# Mutations in a minibinder against a bacterial VapC family toxin

The target was a bacterial VapC family toxin from a type II toxin-antitoxin system.

Target sequence: MTTLDGYLLDNNVISVLARPSDTRHASIGARLTALGDAPVMLPVIAIAEIEFGMAKATNPDPVQQSQFRAFFNRYPLHLGIDDNTIEPYSQIRAEIWRRHATPKPRGHKEKLPEQLKDRTTGKELGIDERDLLIASVAAQYNLVLATMDQNEGMKRIESAAASLVAKGSPILLRVSYWN

Starting binder sequence: SKKEELLKLMKKKAKEYVKENGTEDINPKQVFFEILAESLKELGGGIFLTQKEFEEHWEIFAKKLEKIIEKKKKQ

The predicted pose of the binder on its target:
Amino acid sequence: MTTLDGYLLDNNVISVLARPSDTRHASIGARLTALGDAPVMLPVIAIAEIEFGMAKATNPDPVQQSQFRAFFNRYPLHLGIDDNTIEPYSQIRAEIWRRHATPKPRGHKEKLPEQLKDRTTGKELGIDERDLLIASVAAQYNLVLATMDQNEGMKRIESAAASLVAKGSPILLRVSYWN
Amino acid sequence: SKKEELLKLMKKKAKEYVKENGTEDINPKQVFFEILAESLKELGGGIFLTQKEFEEHWEIFAKKLEKIIEKKKKQ
Repeated sequence: MTTLDGYLLDNNVISVLARPSDTRHASIGARLTALGDAPVMLPVIAIAEIEFGMAKATNPDPVQQSQFRAFFNRYPLHLGIDDNTIEPYSQIRAEIWRRHATPKPRGHKEKLPEQLKDRTTGKELGIDERDLLIASVAAQYNLVLATMDQNEGMKRIESAAASLVAKGSPILLRVSYWN
Repeated sequence: SKKEELLKLMKKKAKEYVKENGTEDINPKQVFFEILAESLKELGGGIFLTQKEFEEHWEIFAKKLEKIIEKKKKQ
């Protein structure tokens, strides 16, 4: 009878869904509705980023704050980082490094994955450490990560995870790009 | 194995869940992830399910939950 897909929403998807005035609200809301009764979960890291944005606001908007907190309460299963996050995080991050790091002169510090550039184009990869942590939580629970279709950094994270699967890794990252 | 212990613990938590929450308006997929997250935390780290193992655990859990709900409704 039962097909199982659970969904984890990244911070940008949450922000659009929680703000009726966002020009993308209707289209992203339709994507959420299309999930039917599939479980929807929120990453603690995404909630923390949104709460940071509200905490730093020069002109706080109590209505918007209430809308975000109502959304967090509507989807009350919030998933954080724990010991089971270690393996997907470390493996995906190492794969990004292996694919993009260049040899460095002796005695120089190796660049972190988020500092790397595409070897072909020379452009920065655009990988955000928080996106990597969110993706690792999604992989940890075999959830489909819902993100915006403009998230190029996530596409690189997904590609690195796919490379690990091709090498026999049990770590699977599934991403849905919403627009 | 730790994965068998996880499934055993999840089945136990399903029975407790229905006992505490009743049978009305249960979303089995939501309950699965809630209990999975609780169970993984209780058993500690080092348990990582492949996609196939994840689906297998889900299928077993869903059947067990349905039986628990059905049995409770007959009371």

All structures and binding changes described here were computed predictions, not measurements.

## Round 1: K29→R

K29, in the binder's second helix, hydrogen-bonded to the backbone of target T3, lay against L4 and P39, and formed a salt bridge with D37. Predicted binding was diminished by K29→R, and the starting design was retained. Arginine kept the salt bridge and the P39 contact but lost T3 and L4, while binder W58 lost its hydrogen bond to target T2. Positive charge alone was evidently insufficient, perhaps because the broader guanidinium group fitted poorly beside the target's N-terminal segment.

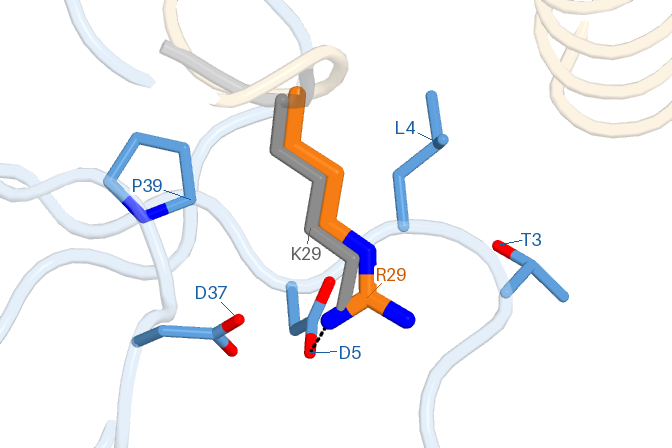
K29→R near target T3, L4, D5, D37 and P39, with the old side chain in gray, the new one in orange and target residues in blue. Here and below, any dashes link polar atoms that lie close in one sampled model; the text follows the consensus of the predictions, so the two can differ.

## Round 2: E55→Q

E55, in the binder's third helix, only grazed target L4. Carrying E55→Q, the modelled complex appeared more stable than the starting one, and the mutation was carried forward. Glutamine hydrogen-bonded to the backbone of target T2 and L4. Its amide can donate hydrogen bonds to backbone carbonyls, which a charged carboxylate cannot, and this probably explained the gain.

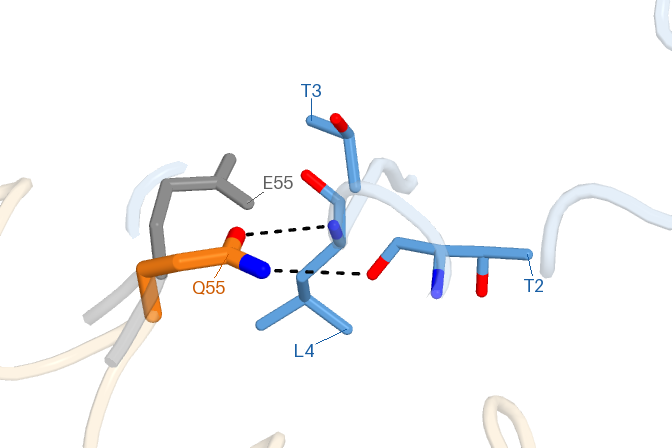
E55→Q beside target T2, T3 and L4.

## Round 3: G45→D, I47→L and Q51→A

In the loop between the binder's second and third helices, G45 lightly touched target D83 and N84, and I47 made a backbone hydrogen bond to N84. Q51, in the third helix, rested on target L172. In the triple variant, the predicted interaction was weakened, and the mutations were discarded. L47 kept the backbone bond, but D45 only brushed N84, A51 scarcely reached L172, and binder G44 lost its bond to N84. Reduced packing or an acidic group near target D83 may have contributed, but no mutation was isolated.

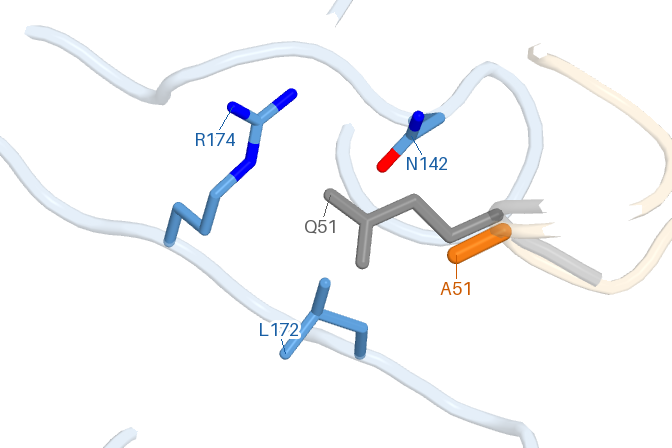
Q51→A with target N142, L172 and R174.

## Round 4: A37→W

Binder A37, in the second helix, sat against target Y141. Given A37→W, predicted binding dropped sharply, and alanine was retained. Tryptophan reached target L79 as well as Y141, but binder L36 left Y141, and G44 and G46 lost their backbone bonds to target N84. The indole was probably too bulky to fit without displacing the helix and the following loop.

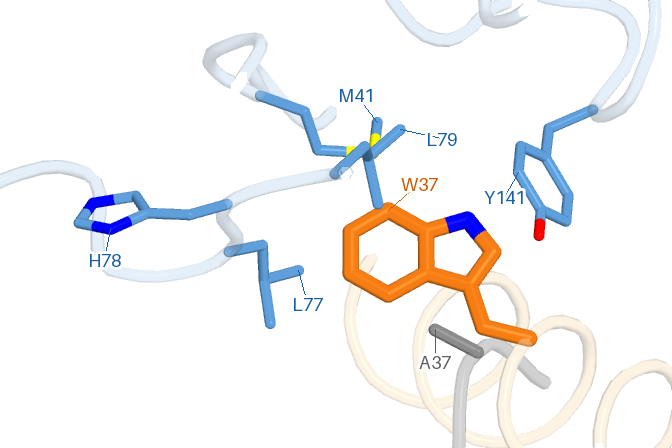
A37→W among target M41, L77, H78, L79 and Y141.

## Round 5: K29→I

In the best design so far, binder K29 hydrogen-bonded to the backbone of target T3 and contacted L4 and P39. The predicted effect of K29→I on affinity was strongly detrimental, so lysine stayed. Isoleucine preserved the L4 and P39 contacts but could not form the hydrogen bond. Both replacements of K29 lost this bond, suggesting that lysine's terminal amine was an important anchor.

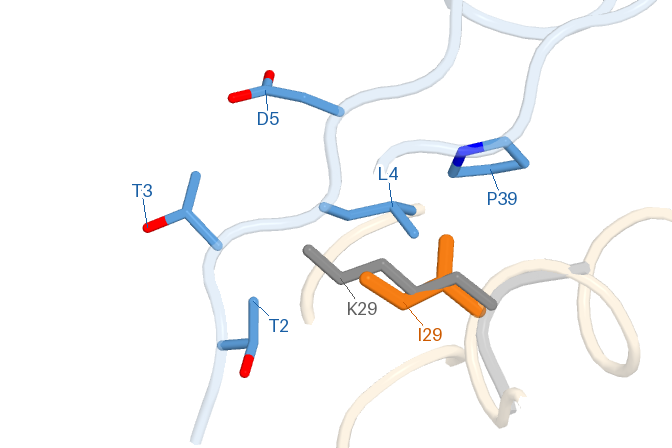
K29→I with target T2, T3, L4, D5 and P39.

## Round 6: F33→N

F33, in the binder's second helix, covered a nonpolar patch formed by target L4, G6, P39, M41 and L143. Predicted binding was greatly diminished by F33→N, which was not adopted. The variant could not be placed reliably on the target, so its contacts were unknown. A small polar amide would presumably leave this patch poorly filled and be costly to bury.

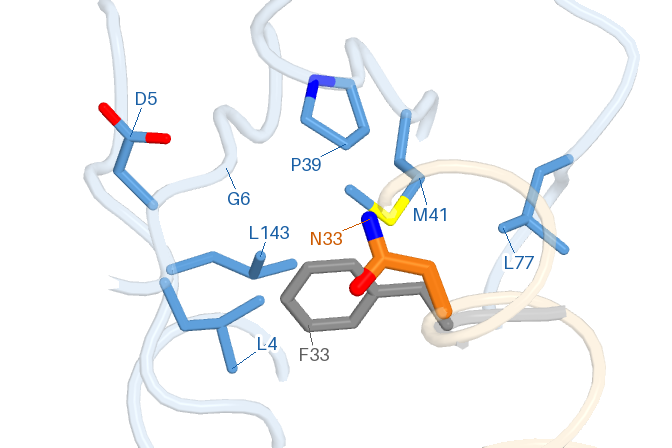
F33→N, with the variant overlaid on the earlier design's pose, near target L4, G6, P39, M41 and L143.

## Round 7: I47→F

Binder I47 held target N84 through a backbone hydrogen bond from the loop. With I47→F, the modelled complex appeared less stable than the best design so far, and isoleucine was kept. F47 made only slight contact with N84, binder G44 also lost its bond there, and binder L36 and L40 came away from target Y141. The side chain at position 47 may therefore have mattered indirectly, by shaping the loop.

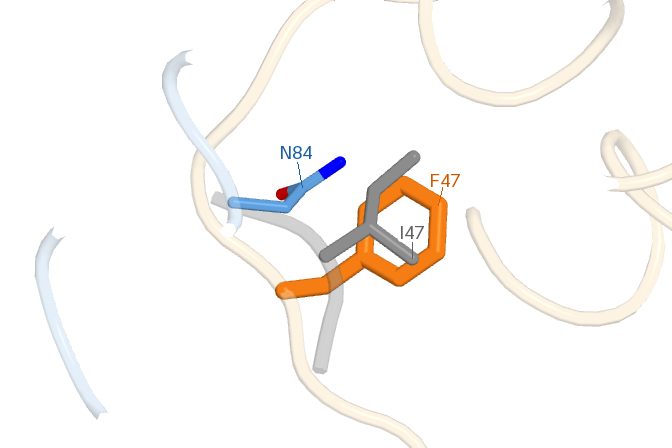
I47→F near target N84.

## Round 8: G45→A

Binder G45 lay at the edge of contact with target D83 and N84. In the G45→A variant, the predicted interaction was weakened, and the mutation was set aside. Alanine met D83 and gained a backbone bond to N84, but binder G44 lost its own, and binder L36 and F54 lost contact with target Y141. Glycine permits backbone angles that are unfavorable for other residues, so even a methyl group may have rearranged the loop.

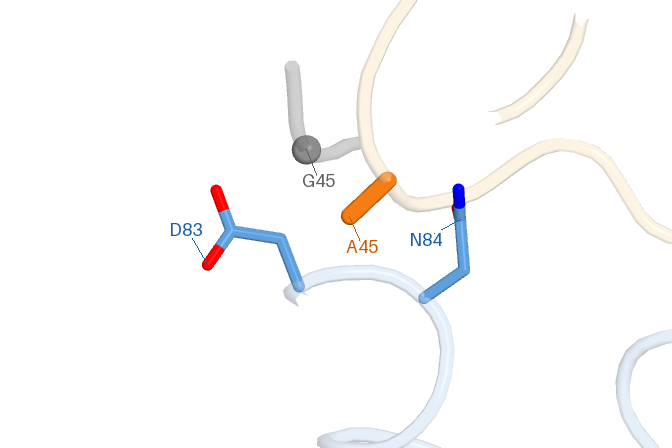
G45→A beside target D83 and N84.

## Round 9: G45→Y

The same binder glycine, with its marginal contacts to target D83 and N84, was next replaced by tyrosine. Predicted binding fell with G45→Y, and glycine again remained. The new residue lay against D83, while binder F54 lost contact with target Y141. Small and large side chains had both fared worse, consistent with a need for glycine's backbone freedom.

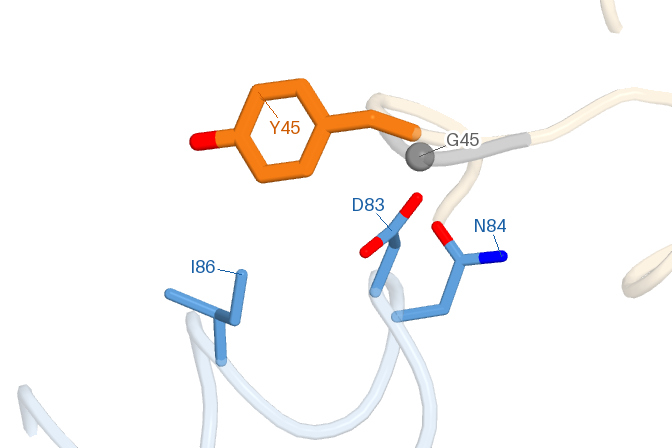
G45→Y with target D83, N84 and I86.

## Round 10: G44→Y

The neighboring binder loop residue, G44, made a backbone hydrogen bond to target N84. The expected effect of G44→Y on affinity was detrimental, and it was not carried forward. Tyrosine found no lasting contact with the target, although binder L40 now touched N84. The mutation probably disturbed the turn that had presented the backbone to N84.

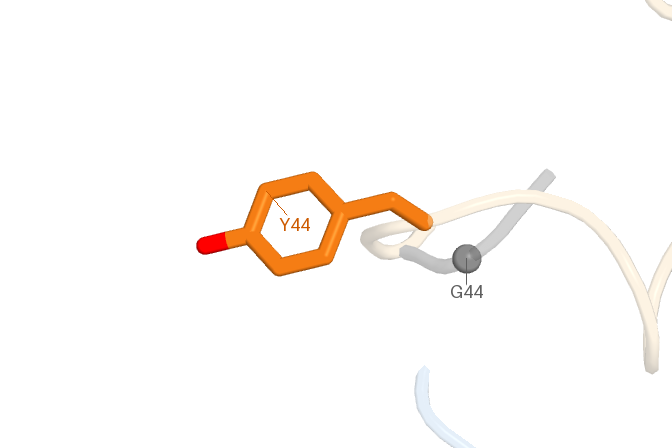
G44→Y, with no target residue near enough to be drawn.

## Round 11: Q51→P

Binder Q51, near the start of the third helix, rested on target L172. Predicted binding was enhanced by Q51→P, and this variant became the best design so far. Proline kept the L172 contact, while binder K29 gained contact with target D5 and binder Q30 with target P39. Proline is well tolerated in a helix's first turn, and it may have steadied the helix while offering leucine a nonpolar ring.

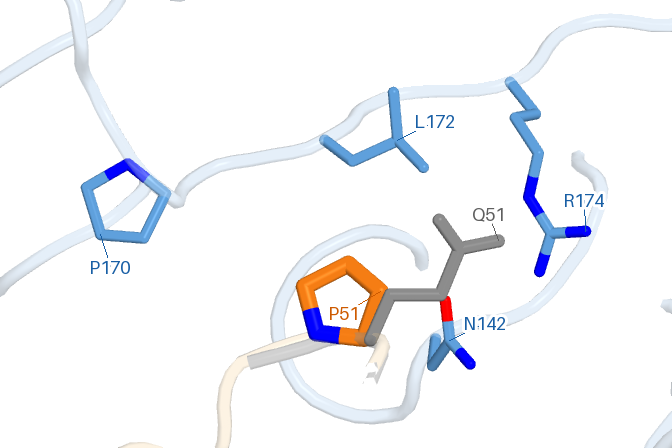
Q51→P with target N142, P170, L172 and R174.

## Round 12: N27→K

N27, in the loop before the binder's second helix, hydrogen-bonded to the backbone of target D37. Carrying N27→K, the modelled complex appeared about as stable as the best design so far, which was left unchanged. Lysine made no persistent target contact, despite the nearby acidic residue. The original hydrogen bond seemed dispensable, possibly because water could readily replace it.

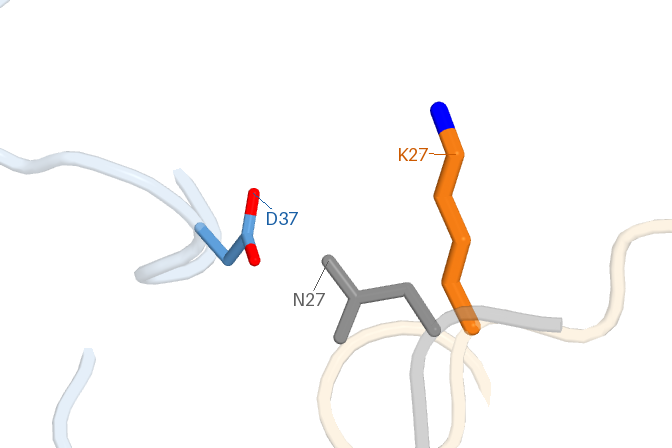
N27→K near target D37.

## Round 13: Q30→L

Q30, in the binder's second helix, leaned on target P39. In the Q30→L variant, the predicted interaction was essentially preserved, and glutamine was retained. Leucine kept P39 and also reached target L77. The added nonpolar contact brought no clear advantage, perhaps because it remained partly exposed to solvent.

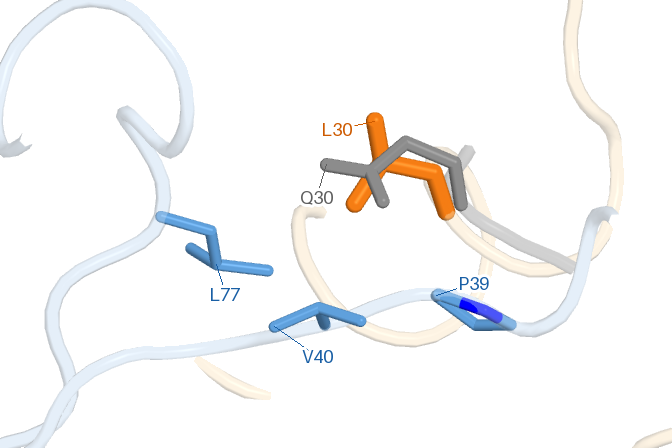
Q30→L with target P39, V40 and L77.

## Round 14: A37→G

Binder A37 contacted target Y141 with its methyl side chain. Given A37→G, predicted binding dropped, and the mutation was rejected. Glycine hardly met Y141, binder F33 lost target G6, and binder G44 lost its bond to target N84. Removing the methyl group probably cost both packing and helix stability, suggesting that this position could be underfilled as well as overfilled.

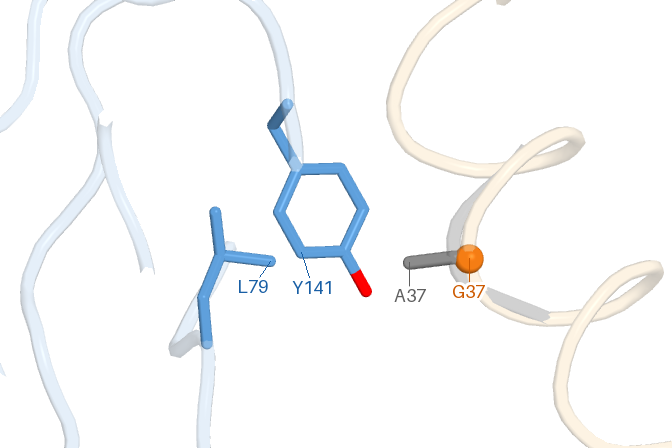
A37→G beside target L79 and Y141.

## Round 15: F33→L

Binder F33 spanned target L4, G6, P39, M41 and L143. The predicted effect of F33→L on affinity was severely detrimental, and phenylalanine stayed. Leucine retained these partners except G6, but binder K29 lost its hydrogen bond to target T3 and its salt bridge with target D5. Together with the asparagine result, this suggested that the patch needed the size and flat shape of the ring, beyond hydrophobicity alone.

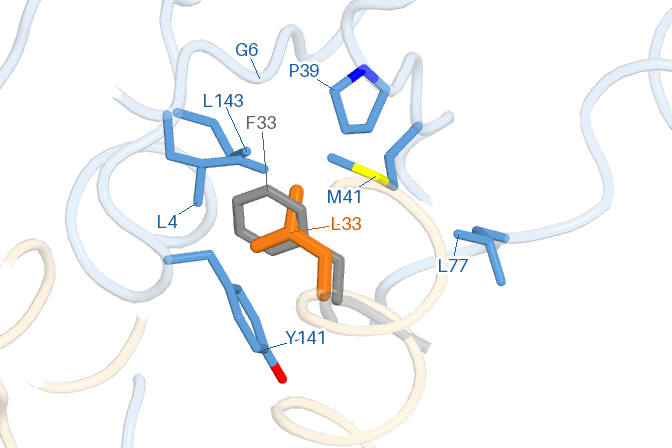
F33→L among target L4, G6, P39, M41 and L143.

## Round 16: I47→R

Binder I47, whose backbone bonded to target N84, was replaced by arginine. Predicted binding was greatly diminished by I47→R, and the mutation was discarded. As with phenylalanine, the N84 bond gave way to a glancing contact, and binder L36 and L40 left target Y141. A compact aliphatic side chain probably supported the loop better than an aromatic or long charged one.

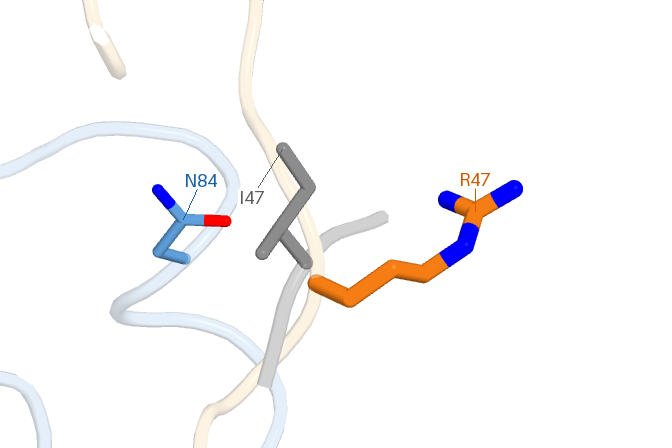
I47→R near target N84.

## Round 17: E34→S

E34, in the binder's second helix, only skimmed target L77. With E34→S, the modelled complex appeared about as stable as the best design so far, and glutamate was kept. Serine was similarly distant from L77. Neither charge nor length seemed to matter much at this peripheral position.

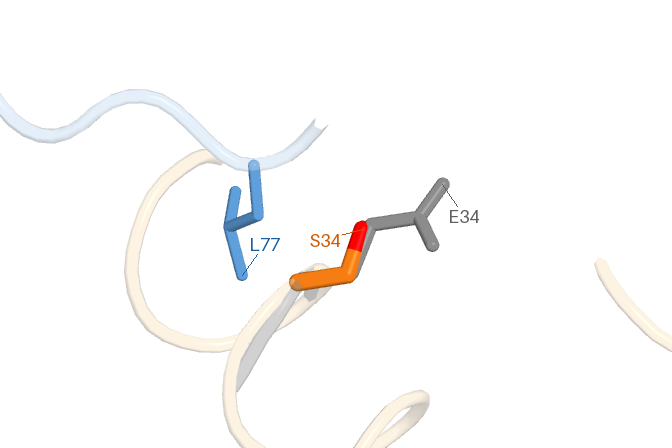
E34→S near target L77.

## Round 18: A37→H, K41→N and F54→M

In the binder's second helix, A37 touched target Y141 and K41 had no consistent target contact. F54, in the third helix, lay against target L4, Q140, Y141 and N142. In the triple variant, the predicted interaction was strengthened, and all three mutations were adopted.

H37 contacted target L77, L79 and Y141, N41 just reached target D82, and M54 kept only Y141 and N142. Binder Q55 also gained contact with target T3. Histidine may have filled the space beside Y141 without tryptophan's crowding, but the gain could not be assigned to any single mutation.

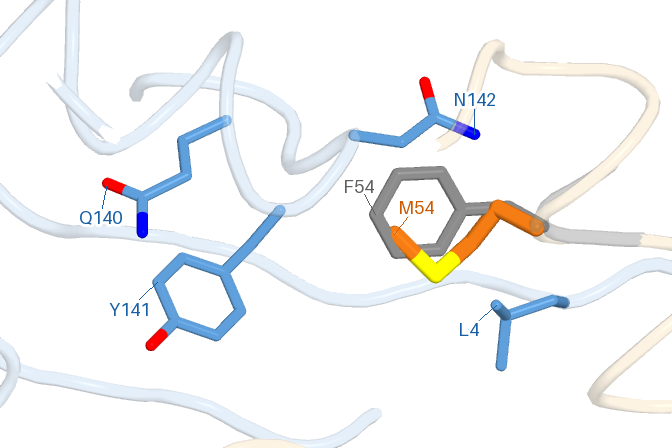
F54→M with target L4, Q140, Y141 and N142.

## The final design

The best design overall carried A37→H, K41→N, Q51→P, F54→M and E55→Q. It was predicted to bind far better than the starting design, and its interface was modelled with confidence.

Final binder sequence: SKKEELLKLMKKKAKEYVKENGTEDINPKQVFFEILHESLNELGGGIFLTPKEMQEHWEIFAKKLEKIIEKKKKQ

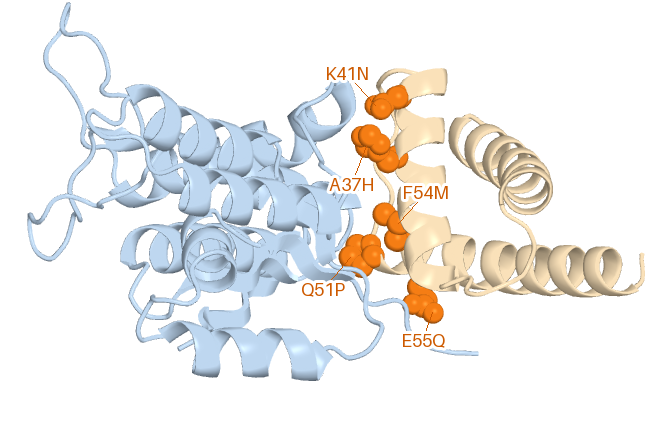
The whole final complex, with the target in pale blue, the binder in pale orange and the side chains that differ from the start as orange spheres.

## What the predictions favored against this target

The predictions favored phenylalanine at binder position 33, filling the patch formed by target L4, G6, P39, M41 and L143. Smaller replacements, polar or nonpolar, were very costly. Along the target's N-terminal segment, they favored side chains that hydrogen-bonded to its backbone: lysine at binder position 29, rather than arginine or isoleucine, and glutamine at 55, rather than glutamate. Binder W58 also bonded there but was never varied.

Around target Y141, the final design used binder L36, H37, L40 and M54. Tryptophan and glycine were disfavored at binder position 37, and histidine was supported only together with N41 and M54. Proline was favored at binder position 51, against target L172.

Target N84 was held by the backbone of the binder's loop, where the predictions favored keeping G44, G45 and I47 and avoiding larger side chains. The mutations tried at binder positions 27, 30 and 34 made little difference. Overall, added contacts tended not to help when they came at the expense of existing backbone hydrogen bonds or the packing on target Y141.